Mutating an antibody Fv against a Mucilaginibacter HPt domain

The target is a histidine-containing phosphotransfer (HPt) domain-containing protein from an unclassified Mucilaginibacter.

Target sequence: MNANKPYDLTTIYAISDNNPEFLEKLLLVFTDAVSADIISLKAAANDNNWPEVGQLAHKIKPSLSHFGITSLTDVIRGLEHNSGTDSAYLKAMVNQLDNVMGNVLMGLKEEFPAVFK

Starting heavy (HC) and light (LC) variable domains, each numbered sequentially: VH: DVQLQESGPSLVKPSQTLSLTCSVTGDSISKRMWSWIRKFPGNRLEYMGYVIKDDRTSYNPSLKSRISITRDTSKNQYYLDLNSVTTEDTATYYCANYSRGYWGQGTLVTVSA VL: DIVLTQSPATLSVTPGNSVSLSCRASQSLLPFLHWYQQKSHESPRLLIKAADIRASGIPSRFSGSGSGTDFTLSINSVETEDFGMYFCQQFPEGPRTFGGGTKLEIK

Predicted starting complex, target first:
Amino acid sequence: MNANKPYDLTTIYAISDNNPEFLEKLLLVFTDAVSADIISLKAAANDNNWPEVGQLAHKIKPSLSHFGITSLTDVIRGLEHNSGTDSAYLKAMVNQLDNVMGNVLMGLKEEFPAVFK
Amino acid sequence: DVQLQESGPSLVKPSQTLSLTCSVTGDSISKRMWSWIRKFPGNRLEYMGYVIKDDRTSYNPSLKSRISITRDTSKNQYYLDLNSVTTEDTATYYCANYSRGYWGQGTLVTVSA
Amino acid sequence: DIVLTQSPATLSVTPGNSVSLSCRASQSLLPFLHWYQQKSHESPRLLIKAADIRASGIPSRFSGSGSGTDFTLSINSVETEDFGMYFCQQFPEGPRTFGGGTKLEIK
Repeated sequence: MNANKPYDLTTIYAISDNNPEFLEKLLLVFTDAVSADIISLKAAANDNNWPEVGQLAHKIKPSLSHFGITSLTDVIRGLEHNSGTDSAYLKAMVNQLDNVMGNVLMGLKEEFPAVFK
Repeated sequence: DVQLQESGPSLVKPSQTLSLTCSVTGDSISKRMWSWIRKFPGNRLEYMGYVIKDDRTSYNPSLKSRISITRDTSKNQYYLDLNSVTTEDTATYYCANYSRGYWGQGTLVTVSA
Repeated sequence: DIVLTQSPATLSVTPGNSVSLSCRASQSLLPFLHWYQQKSHESPRLLIKAADIRASGIPSRFSGSGSGTDFTLSINSVETEDFGMYFCQQFPEGPRTFGGGTKLEIK
């Protein structure tokens, strides 16, 4: 077990169940979708469009759960339910989401180089 | 050849706990994703939850805290407990291996006074 | 919760003809939609996983496609053993949900 990983693929492995085609699809589809959604989320935050930030956070949340990215649980919940929260605080949470997901994507590329060319 | 077989009571009174056992042969339940699904009268299917290695679980929020899925690897069995049942819990209950799509034959459980 | 709407509810077909079954989602999904078959008096069996990956042992006449809100199960040259109920099931959004089913029957 590697305690340094910012993700835990136990659920992903249980879903794919030693099917390499399915594992590859899970890895590529989730990471591509999350990367695109984070770009949109950052753009919405720059425009102070907090309802859209909340919708995108809701959309990202299942992927964080399936990849065992537990360090972002409170961040994604706070971005999803952002009414009444100070905008500077929300922008800091967006930066934390972006930074952690960057580390996750880098780690996945290192672990699965044949998948992430 | 993986086989799953549900067992337990066919009749449960309201407010009681429904308890079912899934016996698995041909594979070890220490691996894989092991699920419970139910089919209501009228053919509507509801995914109830699963258990995976290290006894990690995931439950349908509609069942709130009424559901528990556990396993006993020494018996190669996993279990469903559904607390505080009502007549709306009357259904055919299936155990299943999620990713390979093997399902048991199902057991009808009727909740009636 | 994601609602899956299957259409048609019933599809009558002469063996040898090809059919398509529709599953529409209430919002855009990642393409992790499963298709199950349930014949009369049998337990369900997995046909297609993740929209387009045929499960082990499933004949090549079955195929899946689609993305977003629209997913399709295709059966080329239907055989008499293919009659029964077909369900779609989605993840990862919220609780896993099933469609209401399409009954495939002999014309």

All structures and binding changes described here are computational predictions, not measurements.

The first variant, HC Ile52Met/LC Pro92Tyr, decreased predicted affinity. LC Tyr92 traded proline's contact with target Phe30 for one with Pro62 and a hydrogen bond to the Lys59 backbone. However, HC Met52 gave up isoleucine's packing against target Thr10 and Ala14, and HC Arg56 lost its salt bridge to target Asp8.

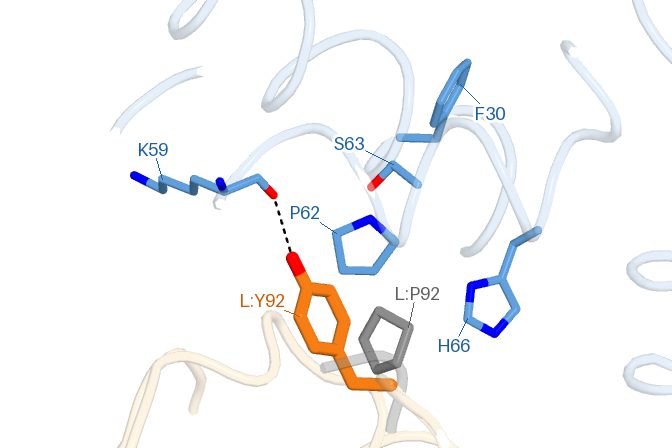
LC Pro92Tyr, with the old side chain in gray, the new in orange, and target residues including Phe30, Lys59 and Pro62 in blue. The close-ups each come from a single predicted structure, whose polar contacts are dashed; the text counts only contacts that most of the models share.

LC Pro31Ala/Pro92Tyr improved predicted binding and became the running best. LC Tyr92 again reached target Lys59 and Pro62, and the backbones of LC residues 91 and 92 hydrogen-bonded to target His66. The small LC Ala31 only grazed target Lys25 and Val29. Since both variants contained Tyr92, the accompanying mutation evidently mattered.

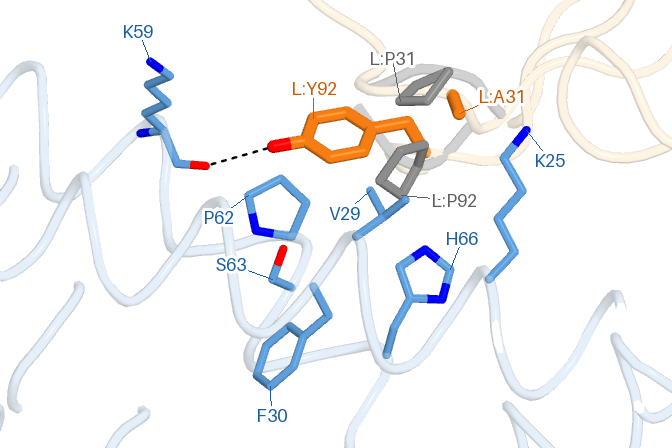
LC Pro31Ala/Pro92Tyr with target Lys25, Val29, Lys59, Pro62 and His66.

HC Arg100Lys/LC Leu30Ile/LC Asp52Met was predicted to bind much more weakly, and no reliable complex emerged. LC Leu30 had rested against target Val29 and Ala33, while LC Asp52 had formed a salt bridge with target Lys25. Uncharged methionine cannot replace that pairing, which may explain part of the loss.

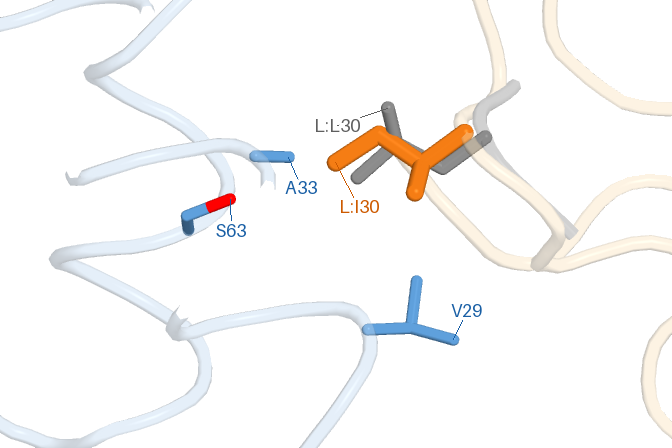
LC Leu30Ile with target Val29, Ala33 and Ser63.

With HC Lys53Arg/HC Arg56Ile/LC Ile53Leu, predicted affinity decreased. HC Arg53 kept the contact with target Thr10, and LC Leu53 kept those with target Glu21, Phe22 and Lys25. The likeliest cost was HC Ile56, which could not pair with target Asp8 and hardly reached Thr10.

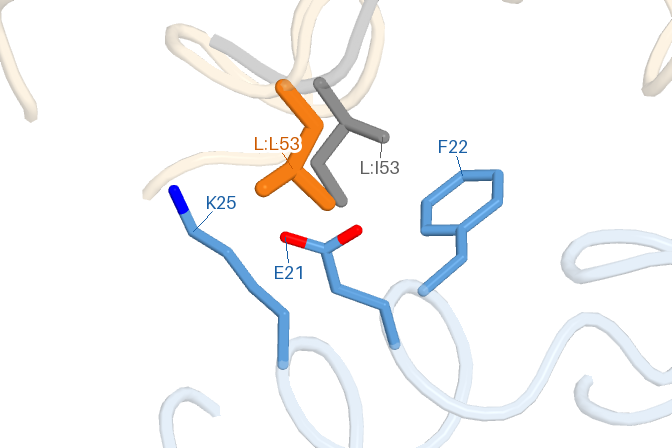
LC Ile53Leu with target Glu21, Phe22 and Lys25.

HC Ile52Met/LC Phe32Tyr left predicted binding essentially unchanged and was not kept. LC Tyr32 stayed against target Leu26 and exchanged Val29 for packing and a hydrogen bond with His66. Meanwhile, HC Met52 lost target Ala14, and HC Arg56 disengaged from target Asp8 and Thr10. Gains and losses may have cancelled.

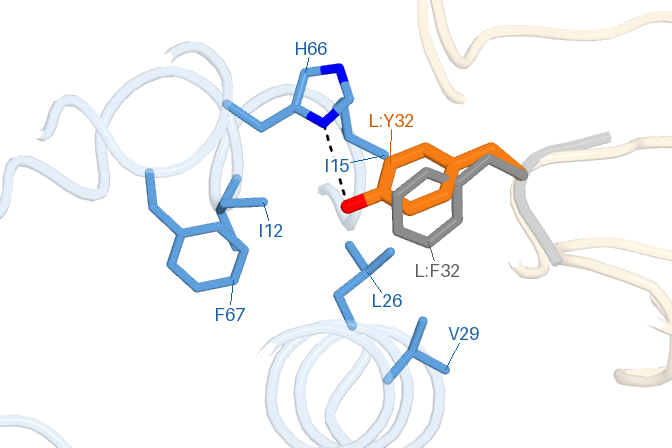
LC Phe32Tyr with target Leu26, Val29 and His66.

Predicted binding was sharply reduced by HC Arg56Glu/HC Ser99Asn/LC Tyr92Trp. HC Glu56 replaced the salt bridge to target Asp8 with a like charge, which was probably unfavorable. LC Trp92 lay against target Pro62, Ser63 and His66 but lacked tyrosine's hydrogen bond to Lys59. New bonds from HC Asn99 to the backbone of target Ala14 and Ile15 did not compensate.

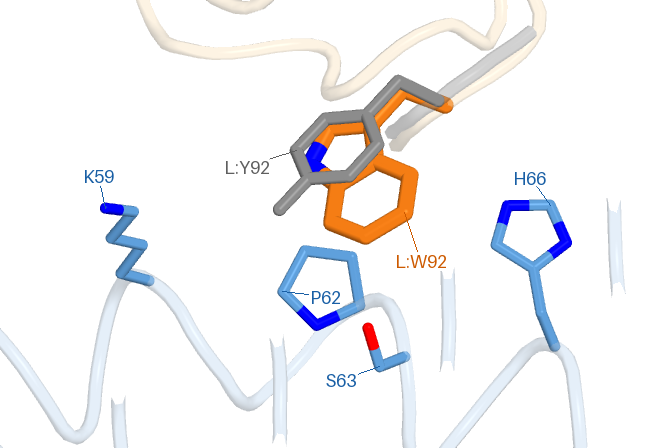
LC Tyr92Trp with target Lys59, Pro62, Ser63 and His66.

HC Ile52Met/Arg56Glu also caused a large decrease in predicted affinity, leaving the binding geometry uncertain. These mutations replaced the side chains that had met target Ala14, Asp8 and Thr10. Methionine had already failed to hold Ala14, and reversing the nearby charge plausibly compounded the problem.

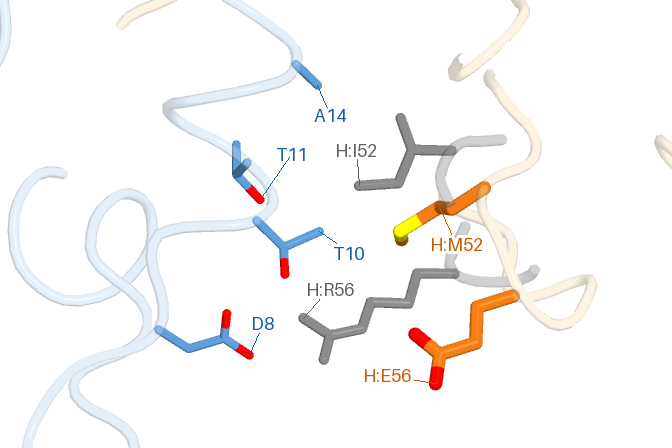
HC Ile52Met/Arg56Glu with target Asp8, Thr10, Thr11 and Ala14.

For LC Leu30Ile/Ala50Pro/Ile53Val, predicted binding was far weaker, with no dependable placement of the antibody. LC Ala50 had touched target Phe22 and hydrogen-bonded through its backbone to Lys25. Proline restricts the backbone and could have distorted this loop, although the other mutations also altered residues that touched the target.

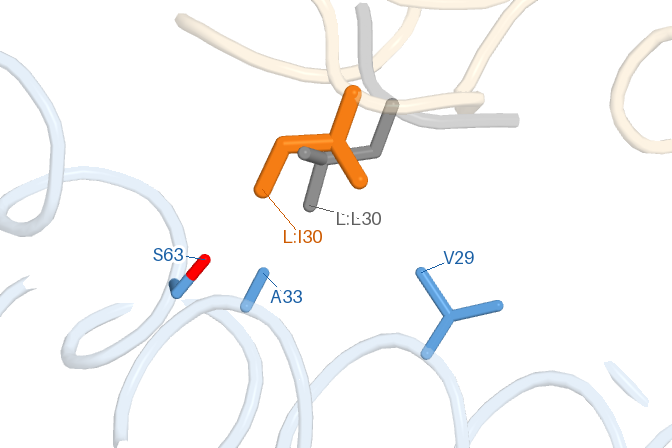
LC Leu30Ile with target Val29, Ala33 and Ser63.

LC Leu30Trp/Ala51Leu/Phe91Trp greatly reduced predicted affinity and yielded no convincing complex. Every mutation added bulk. LC Phe91 had fitted against the hydrophobic target residues Ile15, Phe22 and Leu26, and LC Leu30 against Val29 and Ala33, so crowding is a possible explanation.

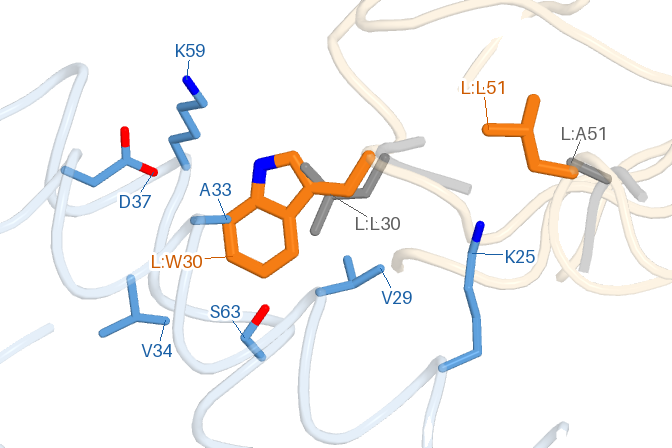
LC Leu30Trp/Ala51Leu with target Lys25, Val29 and Ala33.

HC Arg56Ile/LC Tyr92His was predicted to bind more weakly. LC His92 preserved the contact with target Pro62 and the backbone bond to His66, but the shorter side chain made no hydrogen bond to Lys59. HC Ile56 again forfeited the salt bridge to target Asp8. Either loss could have contributed.

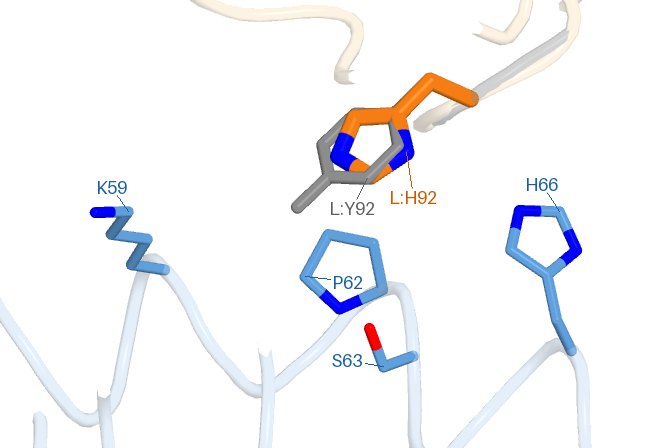
LC Tyr92His with target Lys59, Pro62 and His66.

Predicted affinity fell steeply with HC Ser99Asn/LC Phe91Gly/LC Arg96Lys. HC Asn99 again bonded to the backbone of target Ala14 and Ile15, while LC Lys96 lost only a marginal contact. The probable cause was LC Gly91, which left no ring to cover target Ile15, Phe22 and Leu26. Neighboring LC Tyr92 also lost its bond to target Lys59.

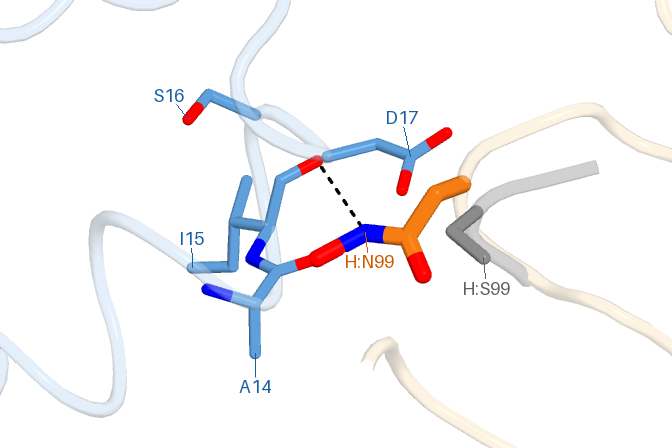
HC Ser99Asn with target Ala14, Ile15 and Asp17.

HC Arg56Ser/LC Ala50Ser/LC Asp52Glu strongly reduced predicted binding, and its orientation on the target was unclear. HC Ser56 removed the charge facing target Asp8. LC Ser50 added polarity beside target Phe22, and LC Glu52 lengthened the partner of target Lys25. Their separate effects could not be resolved.

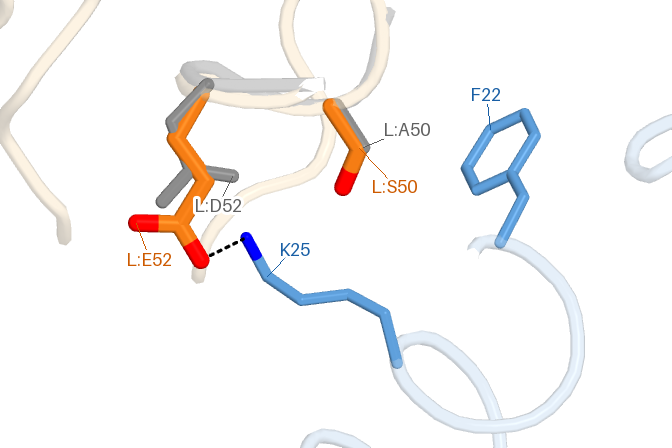
LC Ala50Ser/Asp52Glu with target Phe22 and Lys25.

LC Phe32Ala/Ala50Gln was expected to bind far more weakly and gave no trustworthy structure. LC Ala32 removed the ring that had covered target Leu26 and Val29, while LC Gln50 put a longer, polar side chain where alanine had met target Phe22. Both plausibly spoiled the fit to this hydrophobic surface.

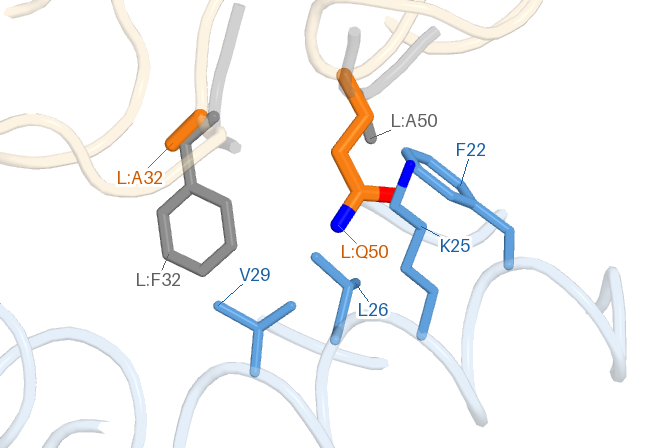
LC Phe32Ala/Ala50Gln with target Phe22, Lys25, Leu26 and Val29.

LC Phe32Tyr/Ala55Asn/Gly94His increased predicted affinity and became the running best. LC Tyr32 again shifted from target Val29 toward His66 while keeping Leu26, this time without the hydrogen bond. LC Phe91 lost its backbone bond to target His66, and neither LC Asn55 nor LC His94 made a lasting contact. The contacts therefore explain the gain only partly.

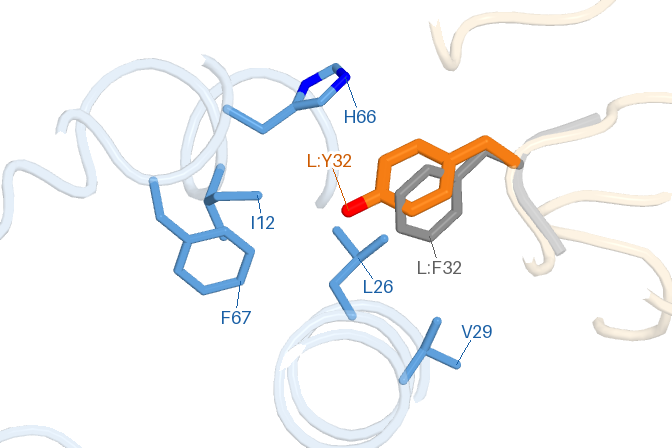
LC Phe32Tyr with target Leu26, Val29 and His66.

HC Tyr50Ala/HC Ile52Leu/LC Ile53Pro brought a large drop in predicted affinity, with no credible binding mode. HC Tyr50 had only brushed target Thr11, but HC Ile52 had contacted Ala14, and LC Ile53 had spanned Glu21, Phe22 and Lys25. Reshaping these side chains, or constraining the LC loop with proline, may have disrupted the fit.

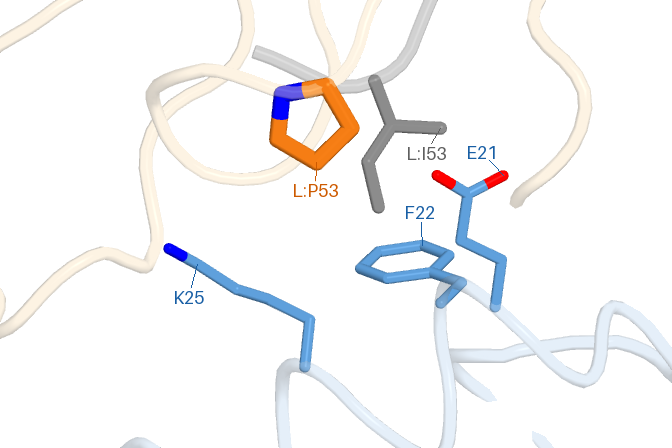
LC Ile53Pro with target Glu21, Phe22 and Lys25.

With HC Tyr98Leu/HC Ser99Asn/LC Glu93Asp, predicted binding improved, giving a new running best. HC Ser99 had by then been bonding to the backbone of target Ala14 and Ile15, whereas Asn99 packed against Ile15. LC Asp93 sat more firmly on target Pro62, and HC residue 98 still made no stable contact. Hydrogen bonds appeared from HC Asn97 to target Asp17 and from LC Gln27 to target His58, suggesting a wider adjustment that cannot be credited to one mutation.

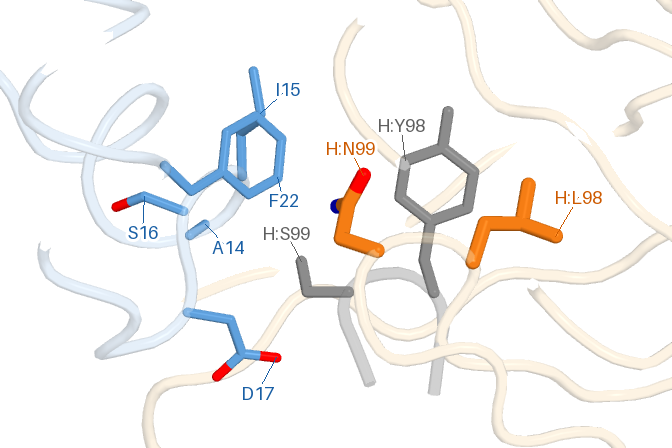
HC Tyr98Leu/Ser99Asn with target Ala14, Ile15, Asp17 and Phe22.

This variant was the best overall, with a confidently modelled interface and much tighter predicted binding than the starting antibody. It carried HC Tyr98Leu/Ser99Asn and LC Pro31Ala/Phe32Tyr/Ala55Asn/Pro92Tyr/Glu93Asp/Gly94His.

Its sequence: VH: DVQLQESGPSLVKPSQTLSLTCSVTGDSISKRMWSWIRKFPGNRLEYMGYVIKDDRTSYNPSLKSRISITRDTSKNQYYLDLNSVTTEDTATYYCANLNRGYWGQGTLVTVSA VL: DIVLTQSPATLSVTPGNSVSLSCRASQSLLAYLHWYQQKSHESPRLLIKAADIRNSGIPSRFSGSGSGTDFTLSINSVETEDFGMYFCQQFYDHPRTFGGGTKLEIK

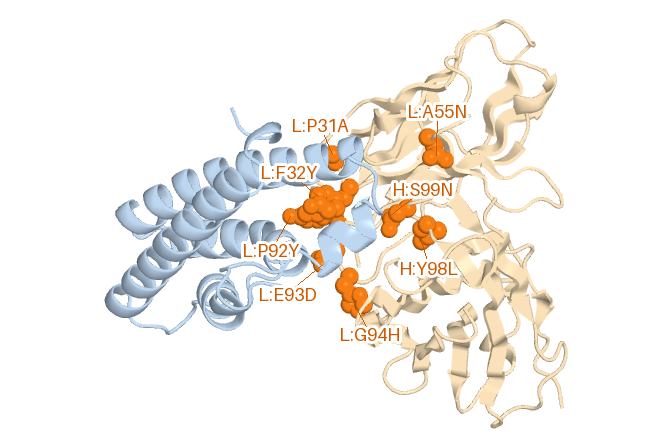
The final complex, with the target in pale blue, the antibody in pale orange and the mutated side chains as orange spheres.

The predictions favor a binder that covers the target's hydrophobic helical surface with closely fitted side chains: LC Phe91 on Ile15 and Phe22, LC Tyr32 on Leu26, LC Leu30 on Val29 and Ala33, LC Ala50 and Ile53 on Phe22, and HC Ile52 on Ala14. Tyrosine at LC 92 extends this coverage to target Pro62 and His66 while hydrogen-bonding to Ser63 and the Lys59 backbone. Complementary charges complete the interface, with HC Arg56 at target Asp8, HC Arg32 at target Asp17 and LC Asp52 at target Lys25.

Although mutations were never tested singly, the predictions argue against removing or reversing the charge at HC 56, stripping the rings from LC 32 or 91, enlarging LC 91, placing proline at LC 50 or 53, and altering LC Leu30, Ala50 or Asp52.